# Tuning an antibody Fv against a POTRA domain-containing protein

The target is a POTRA domain-containing protein from Alphaproteobacteria, possibly a single domain of it.

Target sequence: MKLFNWLLGVSFCFLNSYGEKMSYVPGTEDIPLMEGTSHITEEPNVFDASQGRVSISKVISSSQIREIESFYENSLVNLGWKGLSKNKYQRGNQLLDIKIDPMGEKTLITFELKESR

Starting Fv, with heavy (H:) and light (L:) chains each numbered sequentially: VH: QVQLVQSGAEVKKPGSSVKVSCKASGGFLSDSIISWVRQAPGQGLEWMGGILPVFRATNYAQKFQGRVTITADESTSTAYMELSSLRSEDTAVYYCARESYEPSPDSGTLALVFSIWGQGTTVTVSS VL: QSALTQPASVSASPGQSITISCTGTSSDSLERYGVSWYQQHPGKAPKLLIFDNSNRPSGVSHRFSGSKSGNTASLTISGLQAEDEADYYCASRRGGNPAVFGTGTKVTVL

All structures and binding changes described here are computed predictions, with no laboratory measurement behind them.

## CDR-H3 and its neighbours

Round 1 combines H:Tyr101Arg and H:Thr109Lys, and the pair is predicted to be deleterious. In the parent sequence, H:Tyr101 hydrogen-bonds to target Asn45 and rests against target Lys58, while H:Thr109 only grazes the surface. The variant has no reliable pose, so its contacts are unknown. Trading the ring for a positive charge beside a lysine could be costly, but either substitution may be responsible.

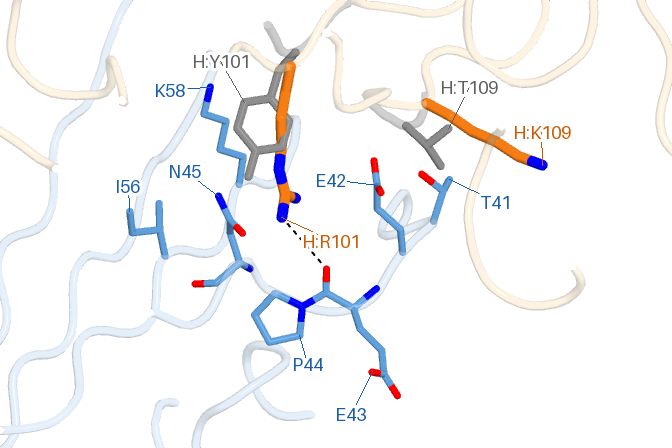
H:Tyr101Arg and H:Thr109Lys near target Asn45 and Lys58, with old side chains in gray, new ones in orange and target residues in blue. Only one of the repeated predictions is pictured each time, with dashes for its possible hydrogen bonds; the text goes by what most predictions agree on, which may be fewer bonds.

With H:Gly108Leu and H:Leu110Ala in round 2, the modelled interface deteriorates. The backbone of H:Gly108 originally hydrogen-bonds to target Ser38, and H:Leu110 nestles among target Ile40, Lys58, Ile60 and Leu108. The variant cannot be placed with confidence. Alanine may leave that largely hydrophobic patch unfilled, and replacing glycine may restrict the loop's shape.

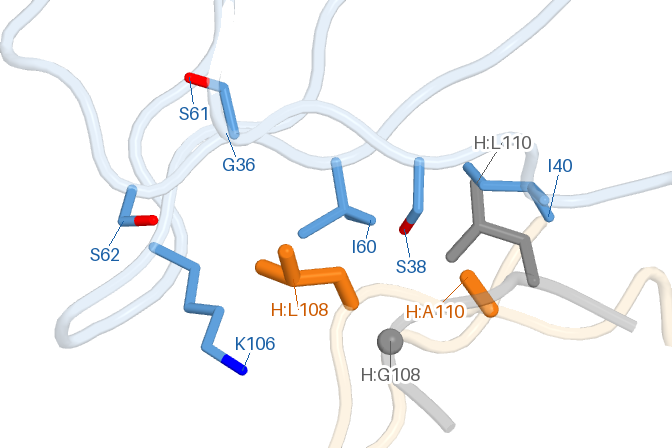
H:Gly108Leu and H:Leu110Ala with target Ser38, Ile40 and Ile60.

Round 3 tests H:Glu99Lys alone, which is predicted to be damaging. The glutamate has no lasting contact with the target, yet reversing its charge leaves the binding mode uncertain. Direct contacts do not explain this; an effect on the base of CDR-H3 is one possibility.

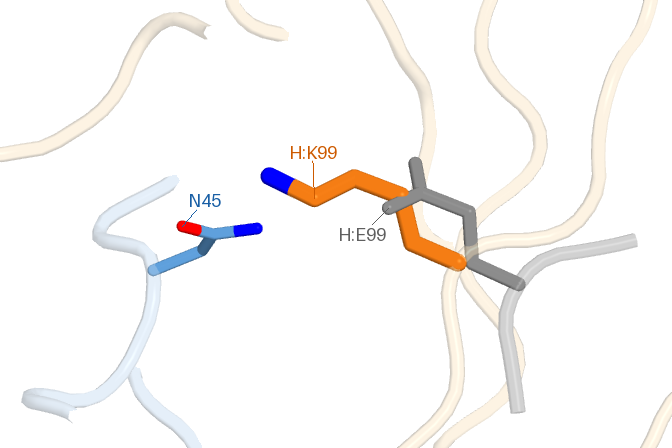
H:Glu99Lys with target Asn45.

In round 4, the variant carrying H:Leu110Tyr and L:Gly95Arg is predicted to bind worse. No dependable pose emerges. Tyrosine may be too broad for the leucine's site around target Ile40 and Ile60, although the long, charged arginine could also disturb CDR-L3, where the glycine just brushed target Glu43.

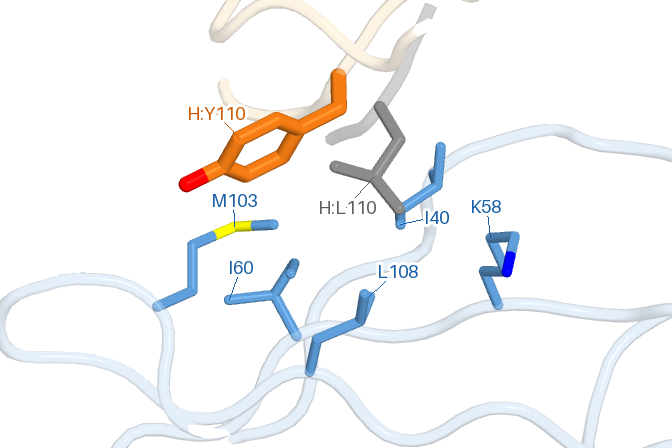
H:Leu110Tyr with target Ile40, Lys58, Ile60 and Leu108.

Round 5 pairs H:Tyr101Ile with H:Leu110Arg, a combination predicted to be deleterious. The docking is again uncertain, so any explanation rests on the parent's contacts. Isoleucine cannot supply the side-chain hydrogen bond to target Asn45, and arginine would bring a charge to a greasy patch bordered by target Lys58.

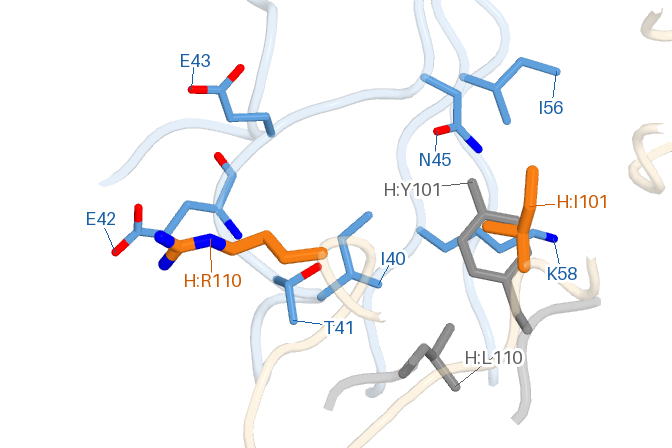
H:Leu110Arg and H:Tyr101Ile, laid onto the parent's pose, with target Ile40, Asn45 and Lys58.

Round 6 introduces H:Ala57Lys and H:Tyr101Lys, and the modelled interface worsens. H:Ala57, in CDR-H2, fits against target Phe47, Ala49 and Val54, a nonpolar spot that probably suits a small side chain. Lysine at H:101 would meanwhile lie near target Lys58. Without a trustworthy pose these remain inferences, and the starting Fv is still the parent sequence.

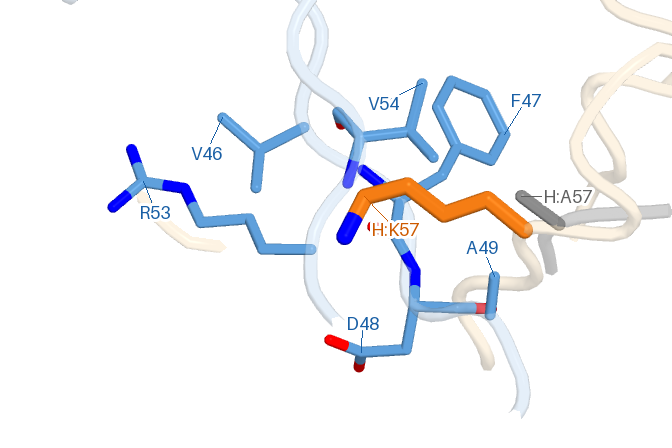
H:Ala57Lys, laid onto the parent's pose, with target Phe47, Ala49 and Val54.

## The light chain and the rim of the interface

Round 7 makes the single substitution L:Gly95Thr, which is predicted to be strongly beneficial. Like the glycine, the threonine only skims target Glu43. The differences appear in CDR-H3: H:Pro103 gains packing against target His39 and Ile60, and the backbone of H:Ser104 hydrogen-bonds to His39, while H:Leu110 loses its packing on target Leu108.

Threonine allows fewer backbone conformations than glycine, so it may steady CDR-L3 and help seat the neighbouring heavy-chain loop. This variant becomes the parent sequence.

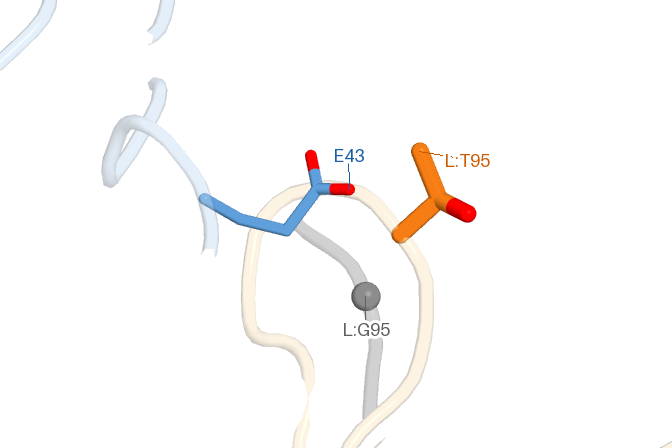
L:Gly95Thr with target Glu43.

Round 8 adds H:Ala111Asp and L:Pro57Gly, together predicted to be advantageous. Neither position, in CDR-H3 and CDR-L2 respectively, holds a steady target contact before or after. The contacts therefore offer no explanation, and the gain cannot be assigned to one substitution. Both are carried forward.

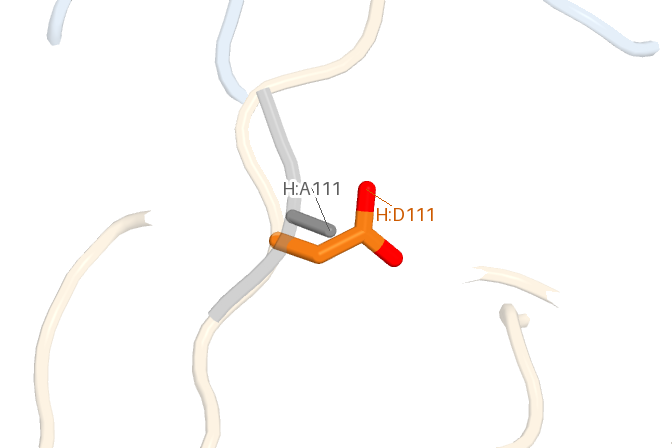
H:Ala111Asp, with no target residue close enough to be drawn.

## CDR-H1, CDR-H2 and the target's charged strands

Round 9 brings in H:Leu29Ser and H:Phe55Tyr, and the modelled interface improves greatly. Tyrosine preserves the phenylalanine's packing on target Val54, Glu112 and Lys114 and adds a hydrogen bond to Glu112. A ring tipped with a hydroxyl plausibly suits this mix of nonpolar and charged surface.

H:Ser29 lightly touches target Lys99, whereas the leucine had no stable contact. Nearby, H:Asp31 gains a salt bridge to Lys99, although it also comes close to the like charge of Glu112. Either substitution could drive the gain, and both enter the parent sequence.

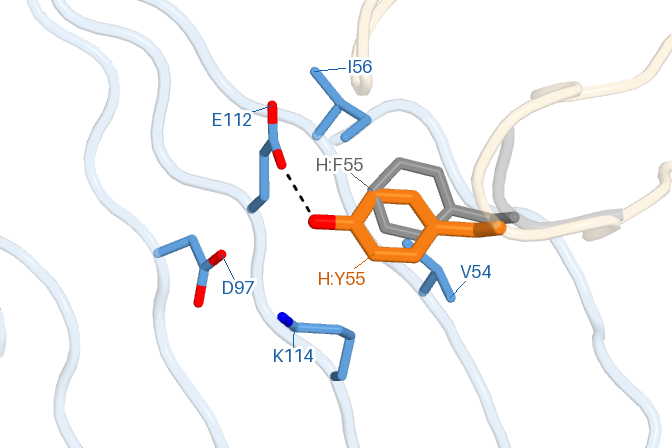
H:Phe55Tyr with target Val54, Glu112 and Lys114.

The substitutions of round 10, H:Asp31Thr and L:Gly96Ile, are predicted to be highly damaging. Threonine retains the packing on target Thr110 but gives up the salt bridges to target Lys58 and Lys99. In CDR-L3, isoleucine loses the glycine's faint contact with target Pro44, Asn45 and Val46. H:Leu52 and H:Tyr55 also stop packing on target Val54, and H:Thr109 loses its hydrogen bond to target Glu42.

The acid's attraction to the lysines may outweigh its repulsion from target Glu112, though the isoleucine could share the blame.

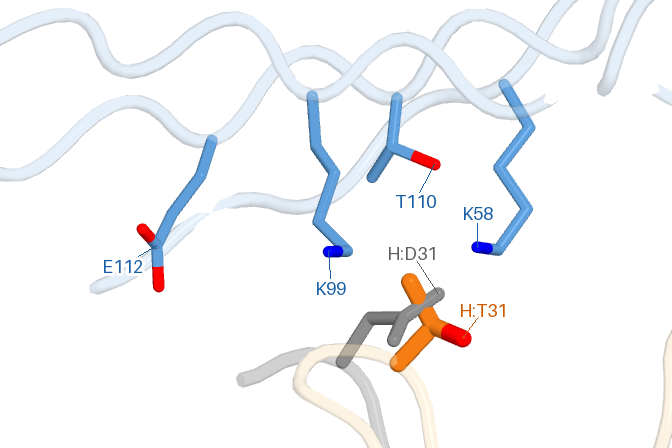
H:Asp31Thr with target Lys58, Lys99, Thr110 and Glu112.

## Across the heavy-chain footprint

Round 11 tries H:Thr58Gln with H:Thr109Leu, and the result is predicted to be neutral. Position H:58 keeps its backbone-to-backbone hydrogen bond with target Asp48, which needs no particular side chain. Leucine at H:109 packs against target Glu42 where threonine formed a hydrogen bond. Hydrogen bonds from H:Tyr101 to target Asn45 and from H:Ser107 to target His39 also disappear, so some polar contacts seem dispensable or can be offset. The parent sequence stays unchanged.

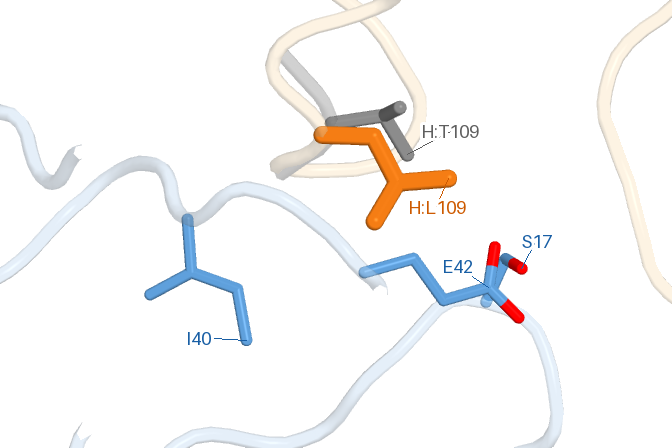
H:Thr109Leu with target Ser17, Ile40 and Glu42.

In round 12, the variant with H:Ile33Ala and H:Leu110Tyr is predicted to bind much worse. Alanine still meets target Phe47, though with a smaller side chain. By now the parent's H:Leu110 lies against target His39, Ile40, Thr41, Lys58, Val59 and Ile60, and its backbone hydrogen-bonds to that of Ile40. Tyrosine keeps only the packing on Ile40.

H:Pro103 and H:Ser104 lose their hold on target His39, and H:Tyr101 its bond to target Asn45. New contacts, including a hydrogen bond from L:Arg93 to the backbone of target Pro44, do not compensate. The larger ring may be displacing CDR-H3, but its effect is not separated from the alanine's.

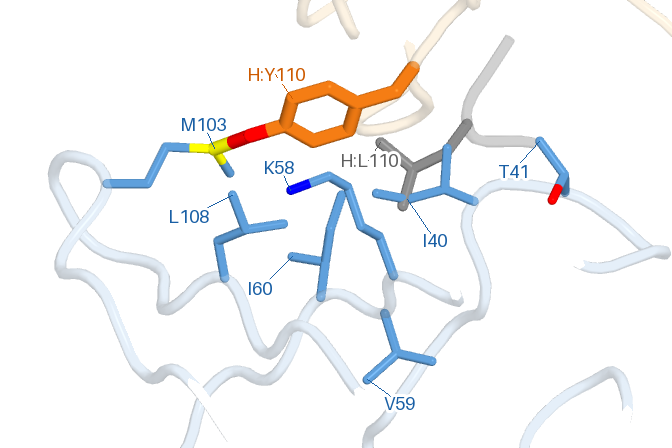
H:Leu110Tyr with target Ile40, Thr41, Lys58, Val59 and Ile60.

Round 13 changes one residue, H:Tyr55Ser, and the modelled interface deteriorates sharply. Serine just reaches target Lys114, losing the tyrosine's packing and its hydrogen bond to target Glu112. Hydrogen bonds from H:Ser30 to Glu112 and from H:Thr109 to target Glu42 go as well. A hydroxyl alone appears insufficient here: the ring probably supplies both the surface to cover target Val54 and the reach to meet Glu112.

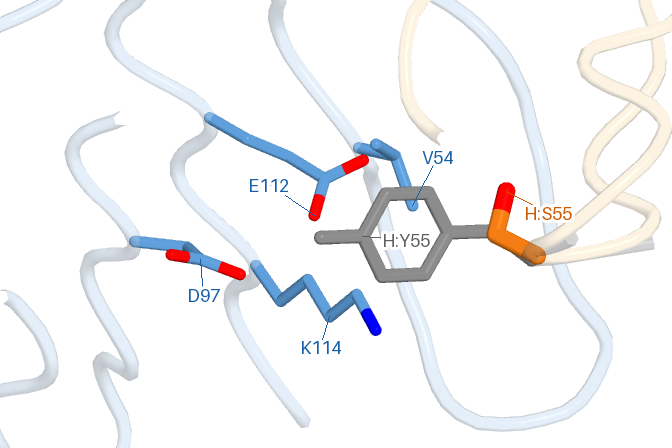
H:Tyr55Ser with target Val54, Glu112 and Lys114.

H:Ser30Gly and H:Ser107Thr, combined in round 14, are predicted to be strongly deleterious. Glycine drops the serine's hydrogen bond to target Glu112, and H:Asp31 next door loses its salt bridge to target Lys99. Threonine at H:107 no longer makes the backbone hydrogen bond to target His39. H:Leu52 also lets go of target Val54, while L:Gly96 gains a backbone bond to target Val46.

Round 11 lost the same His39 bond without a net penalty, which hints that the CDR-H1 changes matter more, but neither substitution is tested alone.

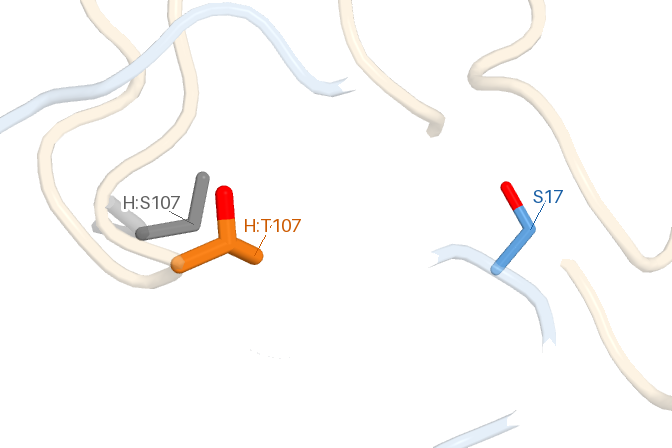
H:Ser107Thr with target Ser17.

Round 15 couples H:Leu110Tyr with L:Glu31Lys, and predicted binding is far worse. The tyrosine packs on target Thr41, Lys58 and Ile60 but lacks the leucine's packing on His39, Ile40 and Val59 and its backbone bond to Ile40. H:Ser107 and H:Thr109 lose their hydrogen bonds too.

In CDR-L1, lysine loses the glutamate's slight contact with target Tyr18, and L:Arg32 gives up its backbone bond to Tyr18 while gaining a salt bridge to target Glu43. Tyrosine at H:110 has now fared badly with three different partners, making it the likelier culprit.

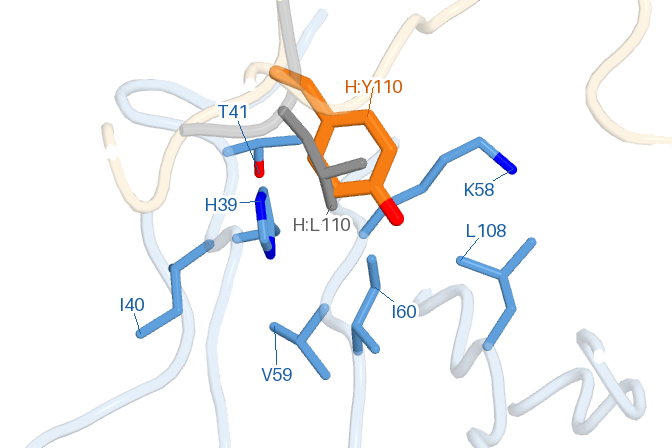
H:Leu110Tyr with target His39, Ile40, Thr41, Lys58, Val59 and Ile60.

## The complete interface

The best design is the parent sequence established in round 9, carrying H:Leu29Ser, H:Phe55Tyr, H:Ala111Asp, L:Pro57Gly and L:Gly95Thr. Its interface is modelled with confidence, and it is predicted to bind far better than the starting Fv.

Final sequence: VH: QVQLVQSGAEVKKPGSSVKVSCKASGGFSSDSIISWVRQAPGQGLEWMGGILPVYRATNYAQKFQGRVTITADESTSTAYMELSSLRSEDTAVYYCARESYEPSPDSGTLDLVFSIWGQGTTVTVSS VL: QSALTQPASVSASPGQSITISCTGTSSDSLERYGVSWYQQHPGKAPKLLIFDNSNRGSGVSHRFSGSKSGNTASLTISGLQAEDEADYYCASRRTGNPAVFGTGTKVTVL

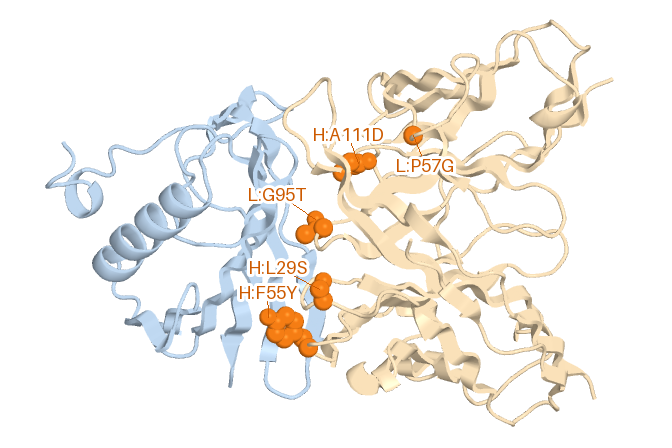
The final complex, with the target in pale blue, the Fv in pale orange and side chains that differ from the start as orange spheres.

The predictions favor a binder that covers the target's nonpolar patches closely and pairs with the charges beside them. Around target Ile40 and Ile60, that means a medium-sized aliphatic residue, leucine, at H:110, supported by H:Pro103 and by CDR-H3 backbone bonds to target His39 and Ile40. Target Phe47 is covered by H:Ile33, H:Leu52, H:Ala57 and H:Asn59, and H:Tyr101 bridges target Lys58 and Asn45.

On the charged strands, the models prefer a large aromatic residue at H:55, with tyrosine able to bond to target Glu112. They also favor a small hydrogen-bonding side chain at H:30 and an acid at H:31 facing target Lys58 and Lys99. In the light chain, L:Arg32 and L:Tyr33 hold target Tyr18, L:Asn97 meets target Pro44 and Asn45, and threonine at L:95 seems to help indirectly.

The clearest substitutions to avoid, each tested alone, are serine at H:55 and lysine at H:99. Paired substitutions also argue against replacing H:Leu110 or H:Tyr101, removing the acid at H:31, or putting a long, charged side chain at H:57. Every variant that added lysine or arginine is predicted to bind worse, whereas H:58 and H:109 appear to tolerate at least some uncharged alternatives.